The target was a bacterial HTH hxlR-type domain-containing protein, with this sequence: MRNLYHLAIEATLEAITGKWKVSILCHLGHGTLRTGELKRLMPNISQRVLTLQLRELEDAGIITRTVYNEEPPRVEYSLSERGQSLRRILGEMSDWGAELIEARRAAGETVEVTAPEDDGLRL

The starting design was an 85-residue minibinder: HLSEAEVAAEKQKIYDKINALYDIFNIKYIDFADKAEVVRAAADENGDEEGGDREEAALLAEYEKAKAPVMKLIGALDAKVALLD

The two are predicted to dock like this:
């Protein structure tokens, strides 16, 4: 993570930037998940990339990784308290995005949303 | 002729096995990443970029070797799930 920002909003954007982090947060908005469950929900992500994305979100304090010492071991991910706070903010951003898309459709553009039911950010 | 509930139950048994394999993979990747971070930090401190590159490559090779059989098992189990559809 960076130690110098021009504006505080840059830290917010850094925390969620990239192709996959928002999708991971959408799914974790529905509840605690194992990496195999996330992989099935996001089949196009590789396992290595998924684990790396989860590590970055954990390092940012947005998600919690819990390892249960059993045989075989079990690893679970959930939103942290900071993650729940961010989820509420992202939910409002998602609502704003939906209004933008509707305005573009009203103007005659074809705009698709492929998996609206996956959005655990929209309350 | 399985019911929707029976198909879902059989799928879940296979998913439990797949989940365990992905959790093993998660743990092994994080272990590799943590070790690589330590190796890189030590190399930077000692000014030994080439030695750090060699150790990091060795850690990666070890991880990739362990990954292949796990991914093969996951693939076989995914195929079993597909047969229940």

The site was rich in arginine. It spanned target helices carrying R40, Q47, R48, T51 and R55, strands carrying R65, V75 and Y77, and loops carrying R34, P72, P73 and R74. The binder laid its first helix across this surface, from Y15 to D34. All structures were computer models, and the effects on binding were predicted from their interfaces rather than measured. Each mutant was compared with the parent sequence, meaning the best design up to that point.

The first mutant, F25K, scored far below the parent sequence. Binder F25 had rested against target Q47, whereas the lysine mutant could not be placed reliably on the target. A positive charge near target R48 may have been unwelcome, although there were no dependable new contacts to confirm this.

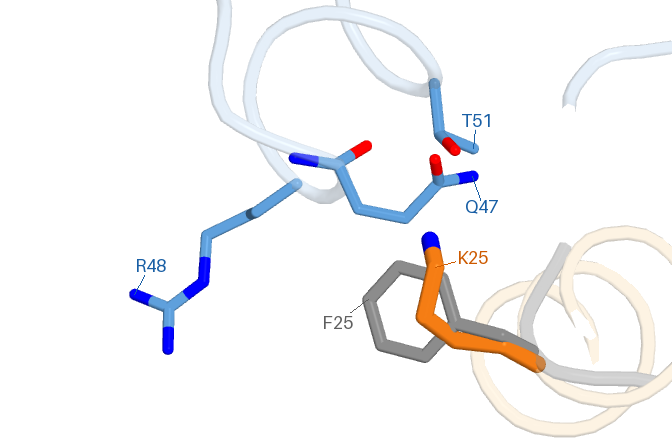
F25K overlaid on the parent pose, with the old side chain in gray, the new one in orange, and target Q47, R48 and T51 in blue. Throughout, dashed lines are the polar contacts of just the one model drawn; a bond that most other predictions lack is treated as absent in the text.

A20P was predicted to be advantageous and was carried forward. Alanine and proline both lay against P72 in a target loop, so the contacts alone did not explain the gain. Proline usually strains a helix, but here its ring may have fitted P72 more closely or encouraged a useful bend.

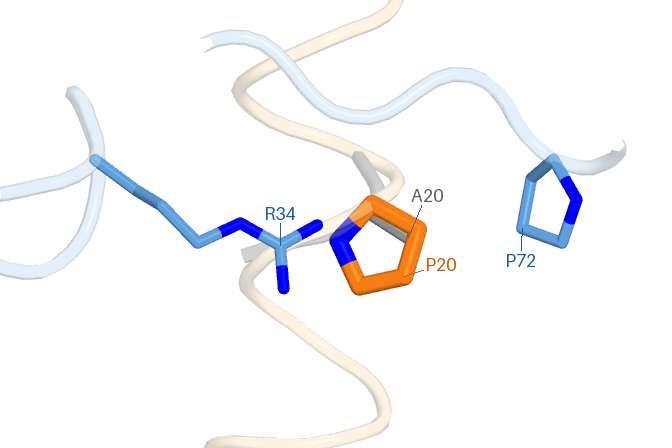
A20P beside target R34 and P72.

The calculation strongly disfavored N19L. Binder N19 had touched target R34 and formed a hydrogen bond with R40, and with leucine no credible complex emerged. Leucine is close to asparagine in size but has no oxygen to offer an arginine, which suggested that filling the space was not enough.

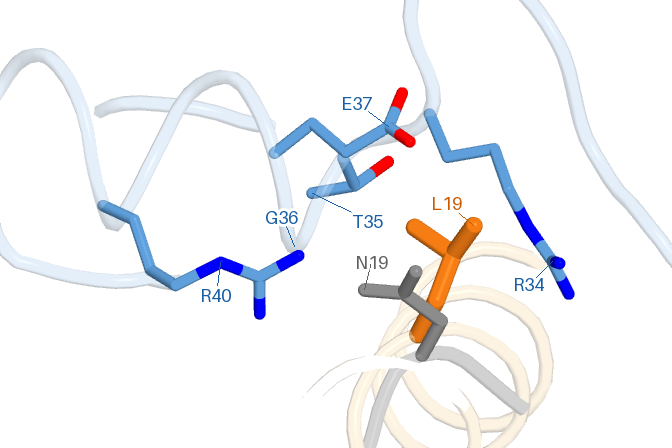
N19L overlaid on the parent pose, near target R34, E37 and R40.

F25L was predicted to be severely damaging to this parent sequence. The binder's phenylalanine had covered target Q47, and the smaller leucine left the binding arrangement uncertain. Since no charge was introduced, the design at this stage appeared to depend on the broad surface of the ring.

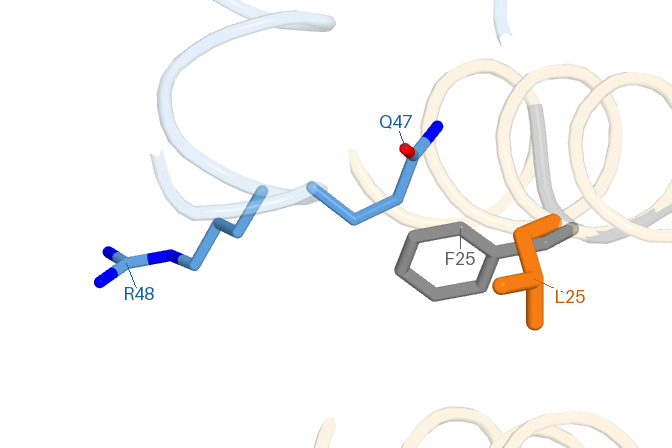
F25L superimposed on the parent pose, beside target Q47 and R48.

With N19T, the design fell far below the parent sequence, and it had no well-defined position on the target. Threonine can form hydrogen bonds, but it is shorter than asparagine and branches next to the backbone, so it may have failed to reach target R40. Taken with N19L, this suggested that binder position 19 needed both polarity and reach.

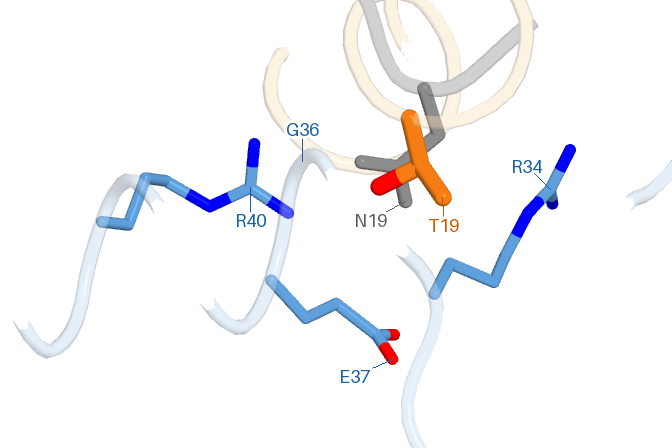
N19T overlaid on the parent pose, near target R34, G36, E37 and R40.

F25V was heavily disfavored by the calculation. No reliable model showed whether the binder's valine could retain the contact with target Q47. Valine offers even less surface than leucine and is less suited to a helix, and either property could have contributed.

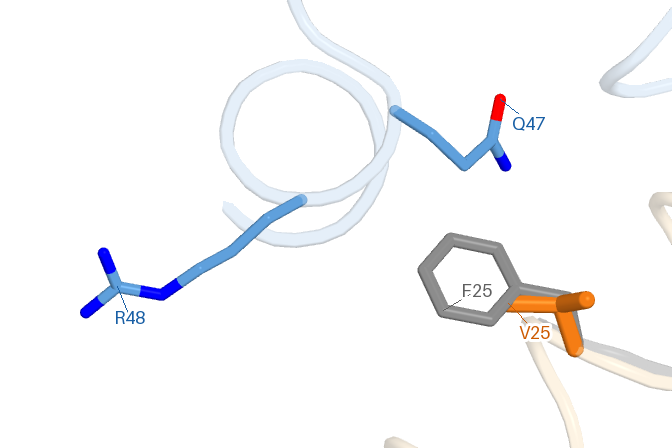
F25V laid onto the parent pose, beside target Q47 and R48.

The double mutant Y15H + Y29F scored far below the parent sequence. In the parent, binder Y15 leaned on target R40, while Y29 hydrogen-bonded to R48 and lay against R48, T51 and L52. The swaps shrank one ring and removed the hydroxyl from the other. The mutant gave no trustworthy complex, and the loss could not be assigned to either swap alone.

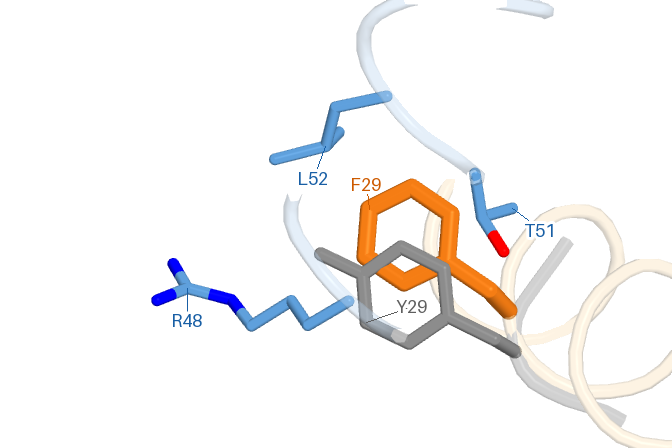
Y29F overlaid on the parent pose, among target R48, T51 and L52.

I30V + V70I was predicted to be highly damaging, and its placement on the target was uncertain. Binder I30 had contacted target T51 and R65, whereas V70, in the second helix, had no consistent target partner. Removing a methyl group at position 30 may have loosened the interface, or adding one at position 70 may have crowded the binder's own fold.

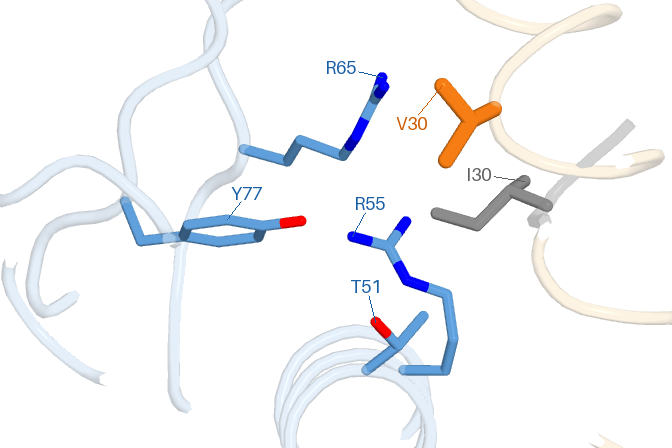
I30V with target T51, R55, R65 and Y77.

D23Q was strongly disfavored. Binder D23 had formed a salt bridge with target R34, nestled against R74 and V75, and hydrogen-bonded to the backbone of V75. The glutamine mutant yielded no convincing bound structure. Its longer, neutral side chain could still form hydrogen bonds but not a salt bridge, so the missing charge was a likely cause.

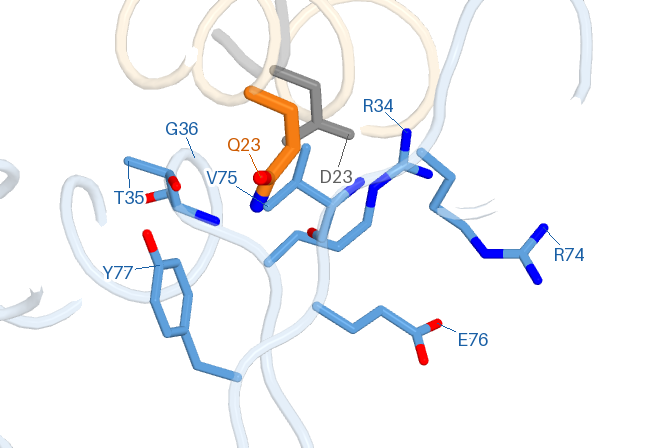
D23Q superimposed on the parent pose, with target residues including R34, T35, R74 and V75.

A33Q scored far below the parent sequence. Binder A33 had only grazed target R55, and the mutant could not be positioned with confidence, so the contacts offered little explanation. A longer side chain may simply have lacked room there.

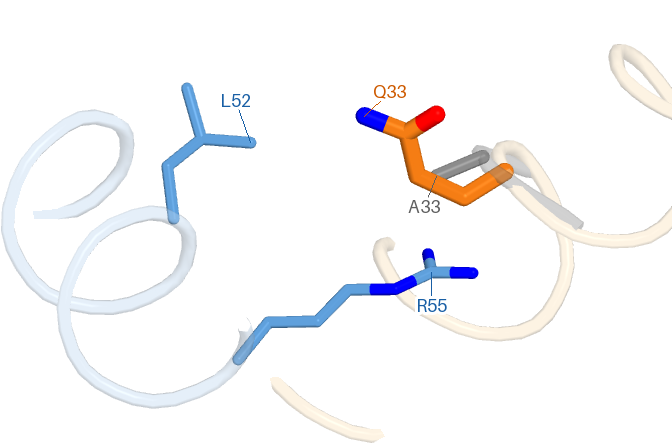
A33Q overlaid on the parent pose, next to target L52 and R55.

Y29I was predicted to be tolerated, scoring about level with the parent sequence, and was not carried forward. The binder lost its tyrosine hydrogen bond to target R48, but isoleucine still lay against R48, T51 and L52 and also reached Q47. Binder I30 gained a contact with target R55. Nonpolar packing could apparently stand in for both the ring and its hydroxyl.

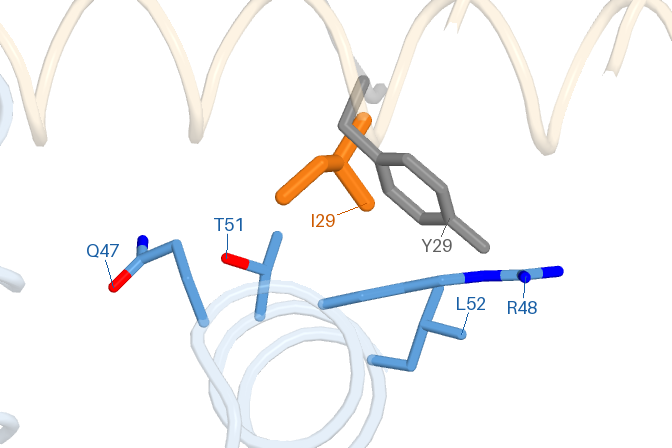
Y29I among target Q47, R48, T51 and L52.

The calculation disfavored Y15D. Like the tyrosine before it, the binder's aspartate touched target R40, but it formed no salt bridge. A large ring probably covered the arginine better than a short acid could. Placing opposite charges near each other did not guarantee that they would pair.

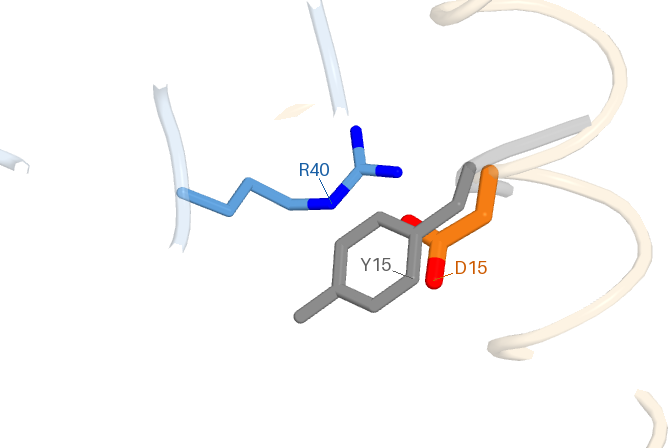
Y15D beside target R40.

E37K + K67E scored above the parent sequence, and both swaps joined A20P in the new parent. At binder position 37, a salt bridge with target R55 was exchanged for one with target D59. In the second helix, K67 had made no lasting contact, whereas E67 formed a salt bridge with target R48. Binder E64 also paired with R48, and I30 reached target R55. Drawing the second helix into the interface was a plausible source of the gain, although neither swap was tested alone.

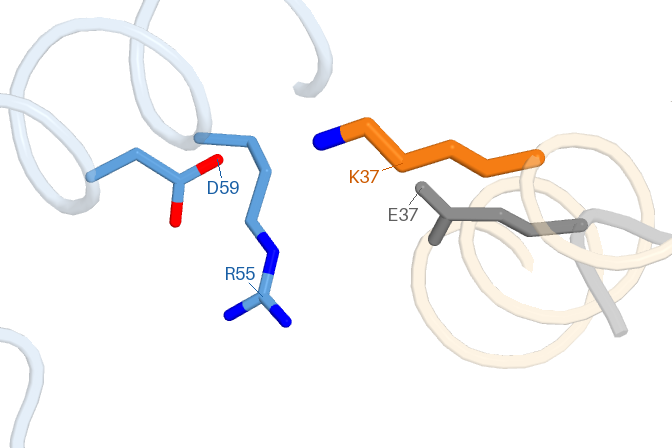
E37K with target R55 and D59.

D23L + I27D was predicted to be severely damaging, and no dependable complex resulted. Leucine could supply neither the salt bridge from binder D23 to target R34 nor its hydrogen bonds, in this parent, to T35 and the V75 backbone. Aspartate, meanwhile, put a charge where binder I27 had met the nonpolar target residues P73 and V75. Either mismatch might have been sufficient.

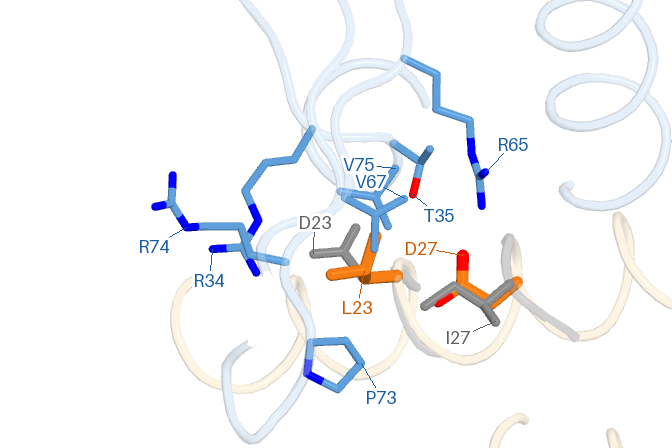
D23L + I27D overlaid on the parent pose, near target R34, T35, P73, R74 and V75.

Y22T + D23E scored below the parent sequence. Binder Y22 had spread across target G36, K39 and Q47, while threonine reached only G36, adding a hydrogen bond to its backbone. Binder E23 kept the salt bridge with target R34 and the contacts with R74 and V75, but lost the hydrogen bond to T35. A new contact between binder M71 and target Q47 evidently did not compensate. The cost may have come from the lost ring, the longer acid or both.

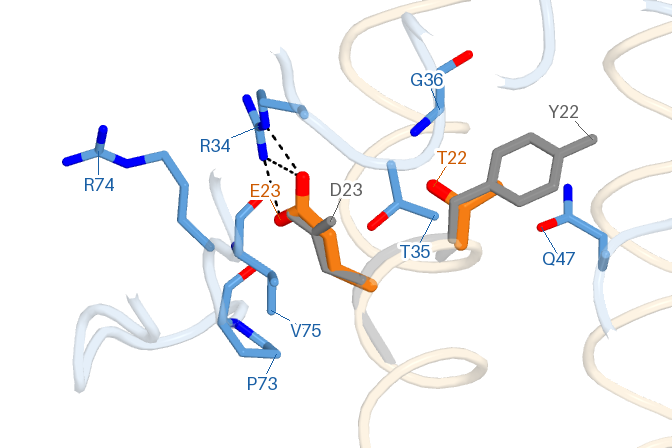
Y22T + D23E with target residues including R34, T35, G36, Q47 and V75.

K37R was neutral in the calculation, so lysine stayed. The binder's lysine had paired with target D59, whereas arginine sat near the like charge of target R55. That this exchange made so little difference suggested that the bridge to D59 contributed little.

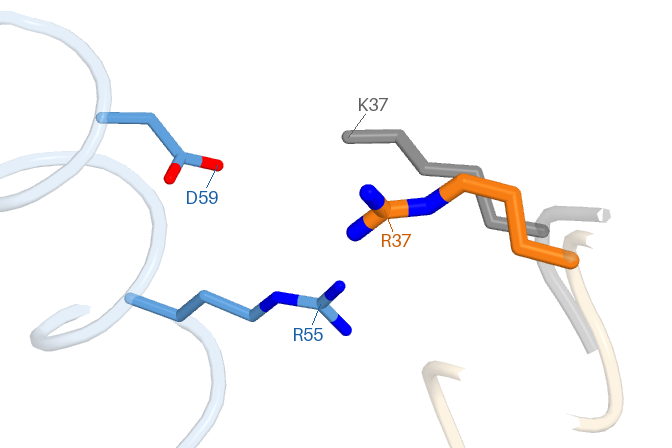
K37R near target R55 and D59.

F25L, made this time in the parent carrying A20P + E37K + K67E, was favored by the calculation and was kept. Binder F25 had touched target Q47 and R48, and leucine touched only Q47, but binder Y63 and E67 now formed hydrogen bonds with Q47. The same swap had scored far below its parent before E37K + K67E was present. One interpretation was that, once the second helix engaged R48, the ring became dispensable and a smaller side chain let that helix reach Q47.

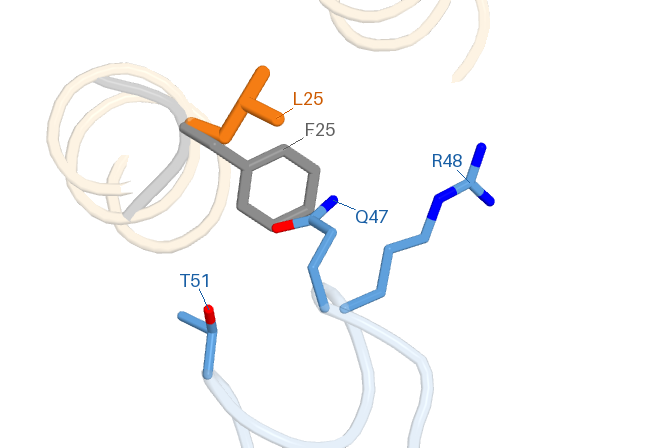
F25L with target Q47, R48 and T51.

The best design of the series, A20P + F25L + E37K + K67E, scored far above the starting design and had a confidently modelled interface. Its sequence was: HLSEAEVAAEKQKIYDKINPLYDILNIKYIDFADKAKVVRAAADENGDEEGGDREEAALLAEYEKAEAPVMKLIGALDAKVALLD

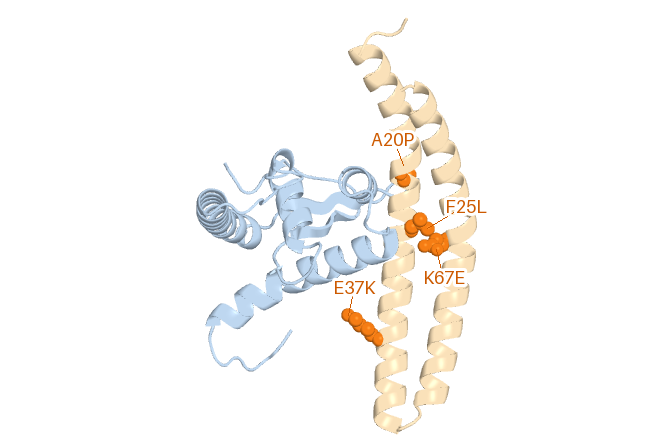
The final complex, with the target in pale blue, the binder in pale orange, and side chains that differ from the start as orange spheres.

Overall, the predictions favored a binder whose first helix combined well-placed polar groups with nonpolar packing. The preferred polar residues were an aspartate at position 23, for target R34 and the V75 backbone, and an asparagine at 19, for target R40. Binder N26 hydrogen-bonded to target T35, R65 and Y77, and binder D34 paired with target R55, though neither was varied. For packing, the calculation favored tyrosine at 15 against target R40, proline at 20 against P72, and either tyrosine or isoleucine at 29 against R48 and T51. Binder Y22, I27 and I30 also seemed worth keeping, although they were changed only in double mutants.

Around target Q47 and R48, the favored arrangement brought in Y63, E64 and E67 from the binder's second helix, with leucine at 25. Without E37K + K67E, phenylalanine was strongly preferred at that position. Binder K37 looked less important, since in the final model it lay near target R55 and no longer bridged to D59. The predictions argued against removing the acid at 23, placing leucine or threonine at 19, or putting a short acid at 15 or a glutamine at 33. Lysine and valine at 25 were also disfavored in the parents where they were tried, but leucine showed that the predicted value of a swap could reverse when other binder residues changed.